# Substitutions in a minibinder against a bacterial GIY-YIG domain-containing protein

Target, a bacterial GIY-YIG domain-containing protein: MSWFVYIVECCDETLYCGITCDIARRLNEHNGTLSGGAKYTASRRPVRLVASAEVESRAEAARIEARIKKLPKRKKLNFIASLKQI

Starting design, a 93-residue minibinder: SDREALRRLVERVDRLQREMARNGPSAETQGEAIQALFDLRDVARKLGIPESSRELYDAMVGMVKRIQAAPPGEAERIAEEFAAALAARFLEQ

Co-folded model of the target and the binder:
Amino acid sequence: MSWFVYIVECCDETLYCGITCDIARRLNEHNGTLSGGAKYTASRRPVRLVASAEVESRAEAARIEARIKKLPKRKKLNFIASLKQI
Amino acid sequence: SDREALRRLVERVDRLQREMARNGPSAETQGEAIQALFDLRDVARKLGIPESSRELYDAMVGMVKRIQAAPPGEAERIAEEFAAALAARFLEQ
Repeated sequence: MSWFVYIVECCDETLYCGITCDIARRLNEHNGTLSGGAKYTASRRPVRLVASAEVESRAEAARIEARIKKLPKRKKLNFIASLKQI
Repeated sequence: SDREALRRLVERVDRLQREMARNGPSAETQGEAIQALFDLRDVARKLGIPESSRELYDAMVGMVKRIQAAPPGEAERIAEEFAAALAARFLEQ
């Protein structure tokens, strides 16, 4: 099972970072075509994927997500790009 | 060119909305439509045409709901109305 860290752009151009094993399903949850998602993105639909990185495990994804959340907006995309995408 | 890219994106949004009108929205077609709307916004901004992904999304959702509630003959007219509005907004100045 592959794990991913990802960043979406919301309609107000803010960024949301999360982790998932299925990016397509998670985007549909954020945009409301499937149940679930997050309060932050639900009030800021639509959202689109702007970056992702496959990582070795759920634990690694969570550690990377925590680091990205602490970064200012413009550094988030550079950081995830440095992780070598699929 | 950016004008050609804009034309292609308007056509793509139109094809996706008509597919959703005929077959009902699916997770895949809605996701493709959202990506196309963001792409359209980005190209329009480069050409000096102000637009927001939120307003485009709300318009598309509203159109799909109108089509789902309409008799089949009226559904085609609603889809044509939306296509004409997109063309007027982005392709006809």

The site centred on the target's loop residues Pro46 and Val47 and the adjoining strand residue Arg48. Target Asn31 and Thr33 added polar surface, Cys11 a packing contact, and Glu9 and Glu13 negative charge. The binder met this site with helices 2 and 3.

All structures and outcomes described here were computed, not measured. Every substitution was made in the binder, on the best design so far.

## Trial 1: Tyr57 to Met

Tyr57, in helix 3, rested against target Pro46. With Met there, the design ranked lower than the start and was dropped. No reliable pose emerged, so the reason is a guess: a flexible chain may cover proline less well than a flat ring does.

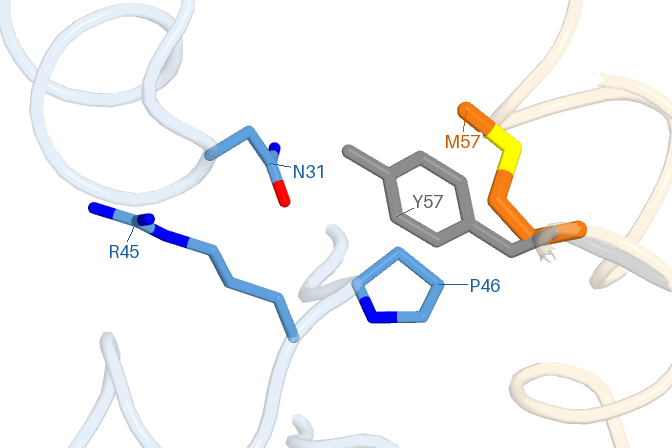
Tyr57 to Met beside target Asn31, Arg45 and Pro46, with the old side chain gray, the new one orange and target residues blue. These views use one predicted model apiece and draw its polar contacts as dashes; some don't hold up in repeat predictions, and the text doesn't count them.

## Trial 2: Phe38 to Ile and Tyr57 to Leu

Phe38, in helix 2, lay across target Pro46, Val47 and Arg48, while Tyr57 also touched Pro46. The pair scored far below the start, and the binder's placement became uncertain. Two aromatic rings had given way to smaller aliphatic groups at once, so neither substitution could be blamed alone.

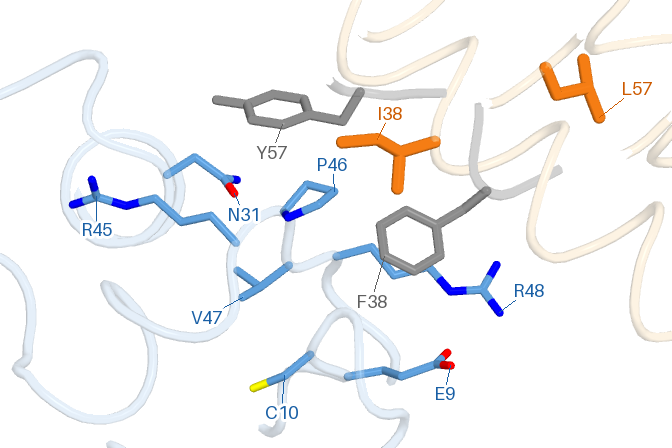
Phe38 to Ile and Tyr57 to Leu, laid onto the earlier pose, near target Asn31, Pro46, Val47 and Arg48.

## Trial 3: Phe38 to Ile and Ala75 to Arg

Phe38 covered target Pro46 through Arg48, whereas Ala75, in helix 4, had no lasting target contact. This variant ranked far lower than the start and gave no trustworthy pose. Reduced packing, the added charge or their combination could have been responsible.

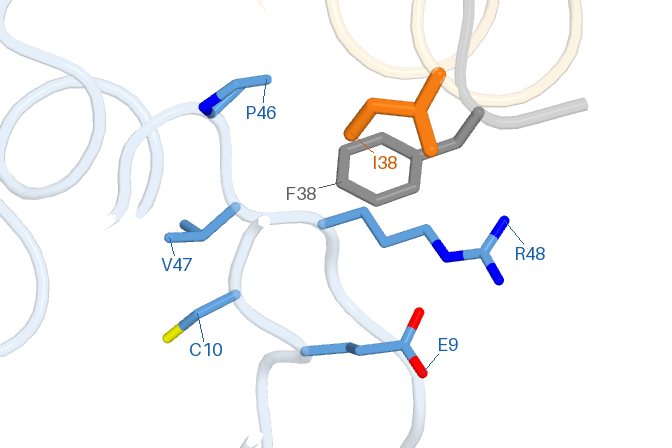
Phe38 to Ile near target Pro46, Val47 and Arg48.

## Trial 4: Gln30 to Glu and Asp42 to Arg

In helix 2, Gln30 touched target Thr33 and Asp42 formed a salt bridge with target Arg48. The modelled interaction became much weaker than at the start, with no dependable pose. Arg42 plausibly turned an attraction into a repulsion, although the new charge on Glu30 may also have mattered.

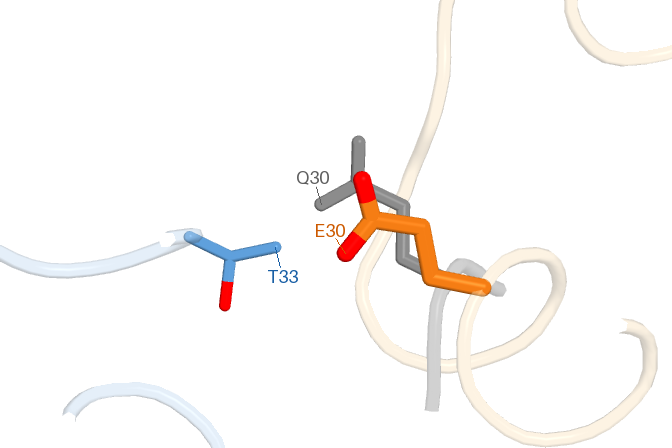
Gln30 to Glu beside target Thr33.

## Trial 5: Phe38 to Gln and Asp42 to Glu

Both old residues met target Arg48, Phe38 by packing and Asp42 by charge. The result fell far below the starting design and could not be placed reliably. Gln made a hydrophobic contact polar, and Glu kept the charge but lengthened its reach; either might have disturbed the fit.

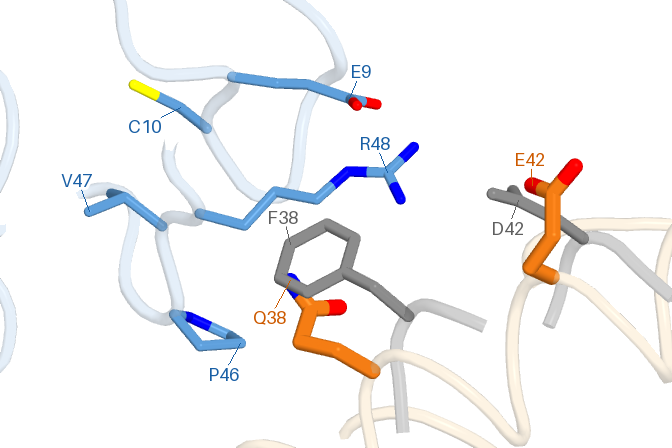
Phe38 to Gln and Asp42 to Glu, laid onto the earlier pose, near target Pro46, Val47 and Arg48.

## Trial 6: Gln30 to Arg and Asp42 to Trp

Gln30 sat against target Thr33, and Asp42 paired with target Arg48. Replacing them ranked the design far lower, leaving the start as the best design so far. The pose was unresolved. Trp could not supply the salt bridge, and either larger side chain may have crowded the interface.

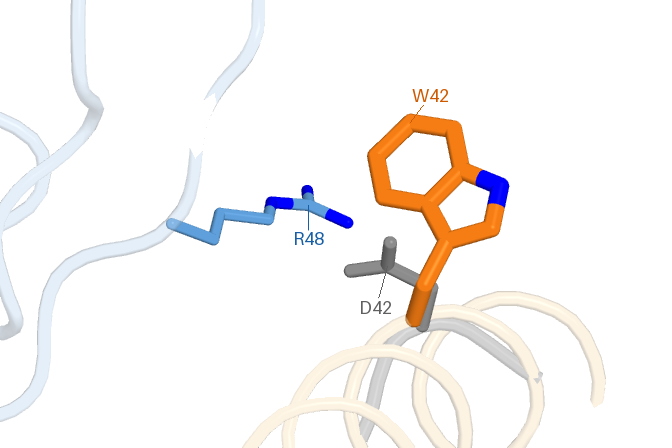
Asp42 to Trp, laid onto the earlier pose, beside target Arg48.

## Trial 7: Thr29 to Val and Ile49 to Arg

Neither Thr29, in helix 2, nor Ile49, in a loop, touched the target consistently. The variant scored above the start, and both substitutions were carried forward.

The new residues made no steady contact either. Elsewhere, binder Ala27 now met target Leu34, and binder Ser53 reached target Pro46, which binder Ile34 no longer touched. A small change in how the helices sat may have helped, but neither substitution was isolated.

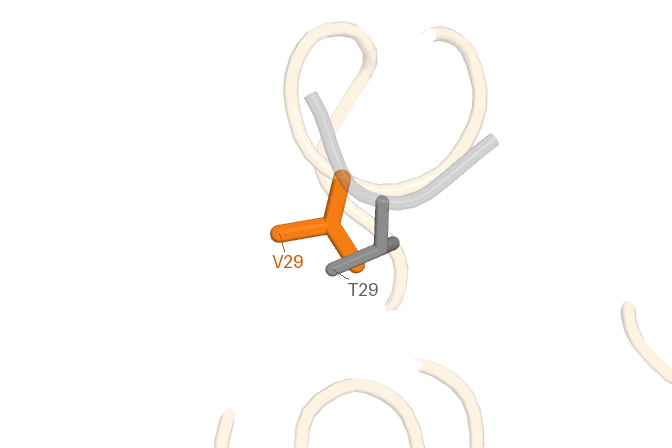
Thr29 to Val, with no target residue close enough to draw.

## Trial 8: Gln30 to Thr

Gln30 still leaned on target Thr33. With this single substitution, the modelled interaction got much weaker than in the trial 7 design. Thr30 kept the contact, but binder Ser53 lost target Pro46. A shorter, β-branched residue may have shifted helix 2, though the contacts hardly explained so large a drop.

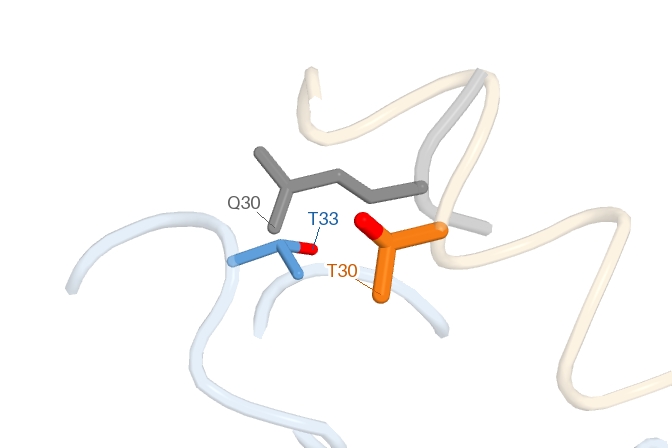
Gln30 to Thr beside target Thr33.

## Trial 9: Tyr57 to Phe

In the best design so far, Tyr57 hydrogen-bonded to the backbone of target Asn31 and lay against target Arg45 and Pro46. The Phe variant ranked lower. Its ring retained only Pro46, and binder Ser53 lost contact with that proline. Since Phe lacks only the hydroxyl, the hydrogen bond probably helped position the ring.

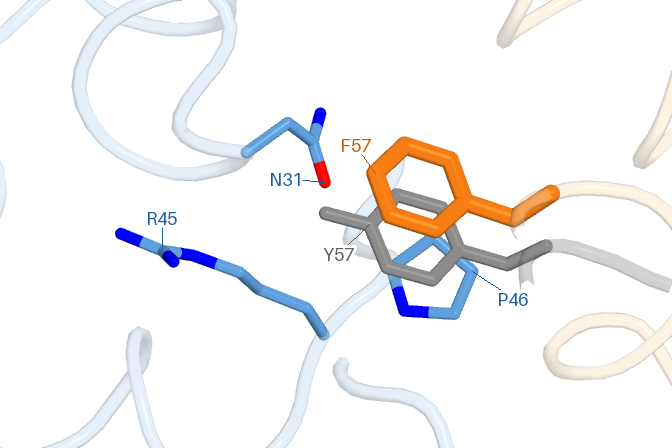
Tyr57 to Phe beside target Asn31, Arg45 and Pro46.

## Trial 10: Ile34 to Met and Ser53 to Gly

Ile34, in helix 2, contacted target Asn31, and Ser53, in helix 3, contacted target Pro46. Together the substitutions scored far below the trial 7 design. No convincing pose was found. Met may have fitted poorly, or Gly, which has no side chain, may have loosened its helix.

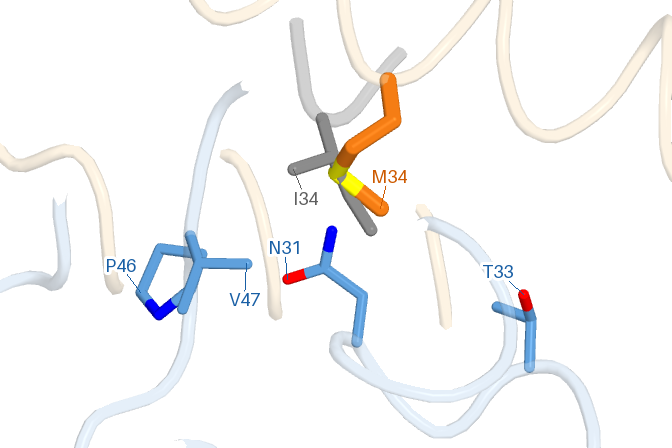
Ile34 to Met near target Asn31, Thr33, Pro46 and Val47.

## Trial 11: Phe38 to Tyr and Asp42 to Gln

Phe38 spanned target Pro46 through Arg48, and Asp42 offset that arginine's charge. The modelled interaction weakened greatly relative to the best design so far, leaving the pose in doubt. Losing the salt bridge was a likely contributor, though the added hydroxyl was not tested separately.

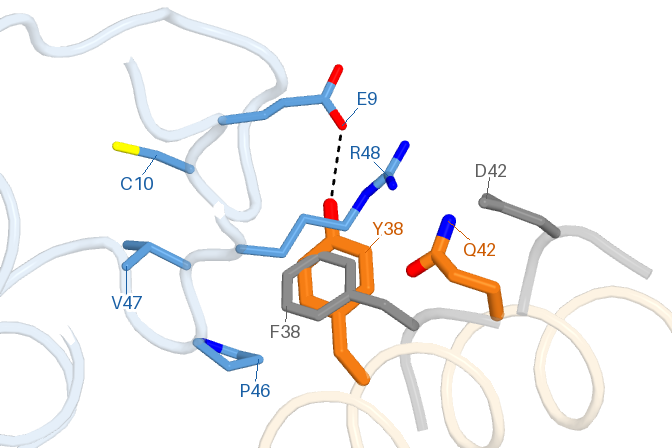
Phe38 to Tyr and Asp42 to Gln near target Pro46, Val47 and Arg48.

## Trial 12: Ile34 to Val and Arg41 to Gly

Ile34 touched target Asn31; Arg41 bridged to target Glu9 while lying near the like charge of target Arg48. The variant ranked far lower than the trial 7 design and had no reliable placement. Both substitutions trimmed interface side chains, and Gly may also have destabilised helix 2.

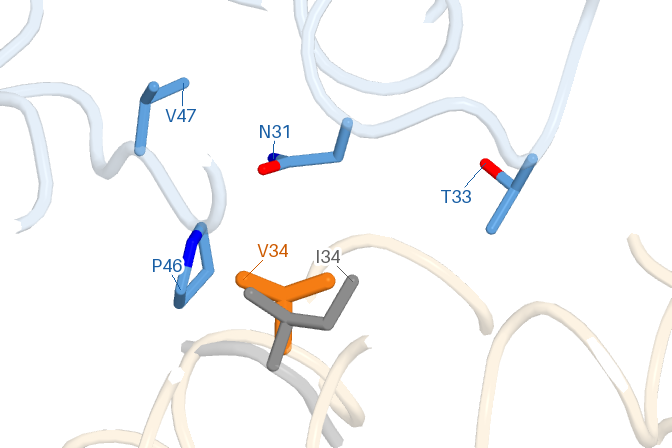
Ile34 to Val near target Asn31, Thr33, Pro46 and Val47.

## Trial 13: Gln17 to Leu and Ile34 to Phe

Gln17, in helix 1, had no regular target partner, while Ile34 met target Asn31. This pair scored far below the best design so far. Its pose was uncertain. A ring may have been too bulky at position 34, but an effect of Leu17 could not be excluded.

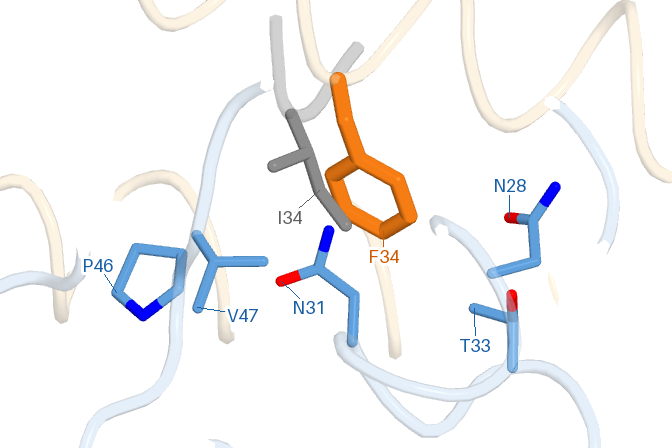
Ile34 to Phe near target Asn28, Asn31, Thr33 and Pro46.

## Trial 14: Arg54 to Ala and Phe82 to Tyr

Arg54, in helix 3, touched target Cys11 and hydrogen-bonded to the backbone of target Arg45. Phe82, in helix 4, made no stable contact. The variant ranked about level with the trial 7 design, which was retained. Ala54 still reached Cys11 without the hydrogen bond, and Tyr82 gained no partner. That bond therefore seemed dispensable, unless Tyr82 compensated.

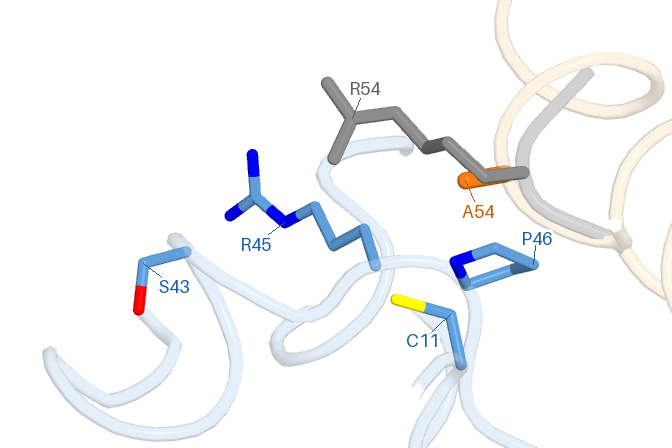
Arg54 to Ala near target Cys11, Ser43, Arg45 and Pro46.

## Trial 15: Met63 to Phe

Met63, in helix 3, had no persistent contact with the target. The modelled interaction got stronger, making this the best design so far. Phe63 did not engage the target either, so contacts did not explain the gain. The ring may have improved packing within the binder.

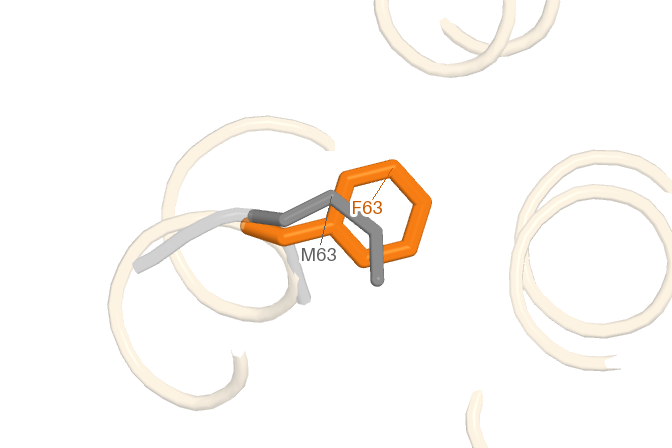
Met63 to Phe, with no target residue near enough to draw.

## Trial 16: Phe38 to Ile and Ala85 to Glu

Phe38 still covered target Pro46, Val47 and Arg48; Ala85, in helix 4, had no steady partner. The design scored above the trial 15 design, and both substitutions were kept.

Ile38 held Pro46 and Arg48 but not Val47, and Glu85 made no lasting contact. Binder Gln35 now hydrogen-bonded to the backbone of target Val47 and rested on Arg48. Binder Ala27 gained target Thr33, while binder Arg41 lost its bridge to target Glu9.

The smaller Ile may have let Gln35 approach. Because Ile38 had also appeared in trials 2 and 3, its value probably depended on the surrounding sequence, and it could not be credited apart from Glu85.

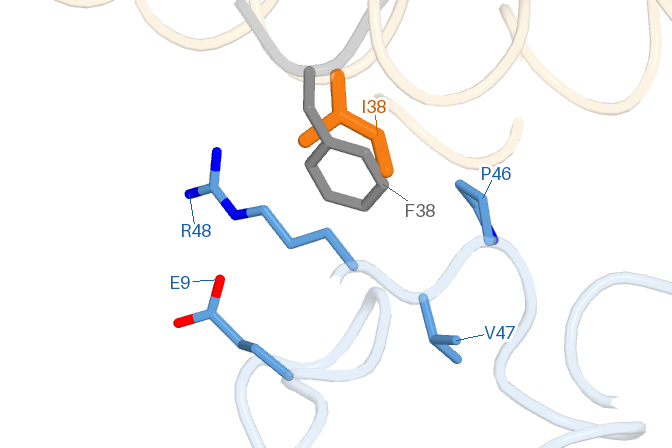
Phe38 to Ile near target Glu9, Pro46, Val47 and Arg48.

## Trial 17: Tyr57 to Phe

Tyr57 retained its hydrogen bond to the target Asn31 backbone and its packing against target Arg45 and Pro46. The Phe variant ranked far lower than the trial 16 design and was discarded. No dependable pose remained. As in trial 9, the hydroxyl appeared to help anchor helix 3.

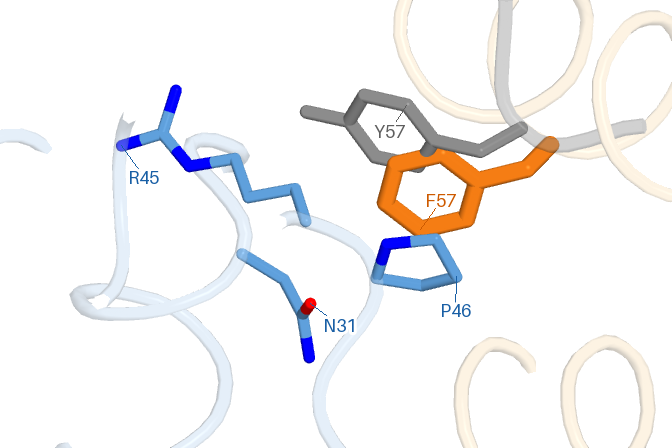
Tyr57 to Phe next to target Asn31, Arg45 and Pro46.

## The resulting design

The trial 16 design was the best overall, ranking far higher than the start with a confidently predicted interface. It carried Thr29 to Val, Phe38 to Ile, Ile49 to Arg, Met63 to Phe and Ala85 to Glu.

Final sequence: SDREALRRLVERVDRLQREMARNGPSAEVQGEAIQALIDLRDVARKLGRPESSRELYDAMVGFVKRIQAAPPGEAERIAEEFAAELAARFLEQ

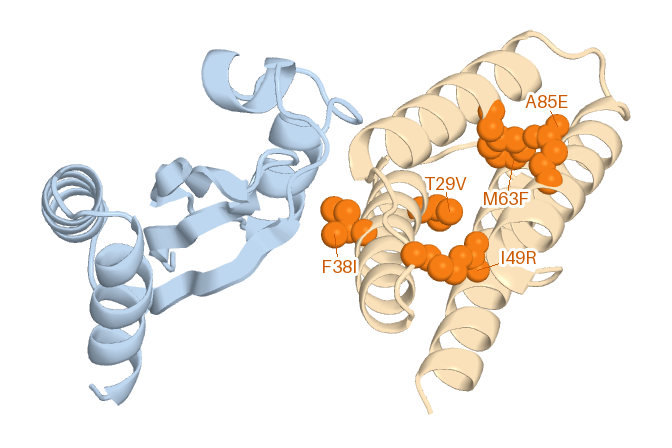
The final complex, with the target pale blue, the binder pale orange and side chains that differ from the start as orange spheres.

## What this target wants from a binder

The clearest predicted preferences were for binder Tyr57, with its ring on target Pro46 and its hydroxyl at the Asn31 backbone, and for Gln over Thr at binder position 30, against target Thr33.

On evidence from paired substitutions, the predictions also favored binder Ile34 against target Asn31, a hydrophobic residue at 38 over target Pro46 and Arg48, and binder Asp42 facing that arginine. In the final model, binder Asp39 also bridged to target Arg48, binder Gln35 bonded to the target Val47 backbone, and binder Arg45 paired with target Glu13; these were never varied. Away from the interface, binder Phe63 was favored over Met.

The predictions argued against removing the Tyr57 hydroxyl and, less certainly, against replacing Asp42 or Ile34, adding polarity at 38, or putting Gly in the binder's contacting helices.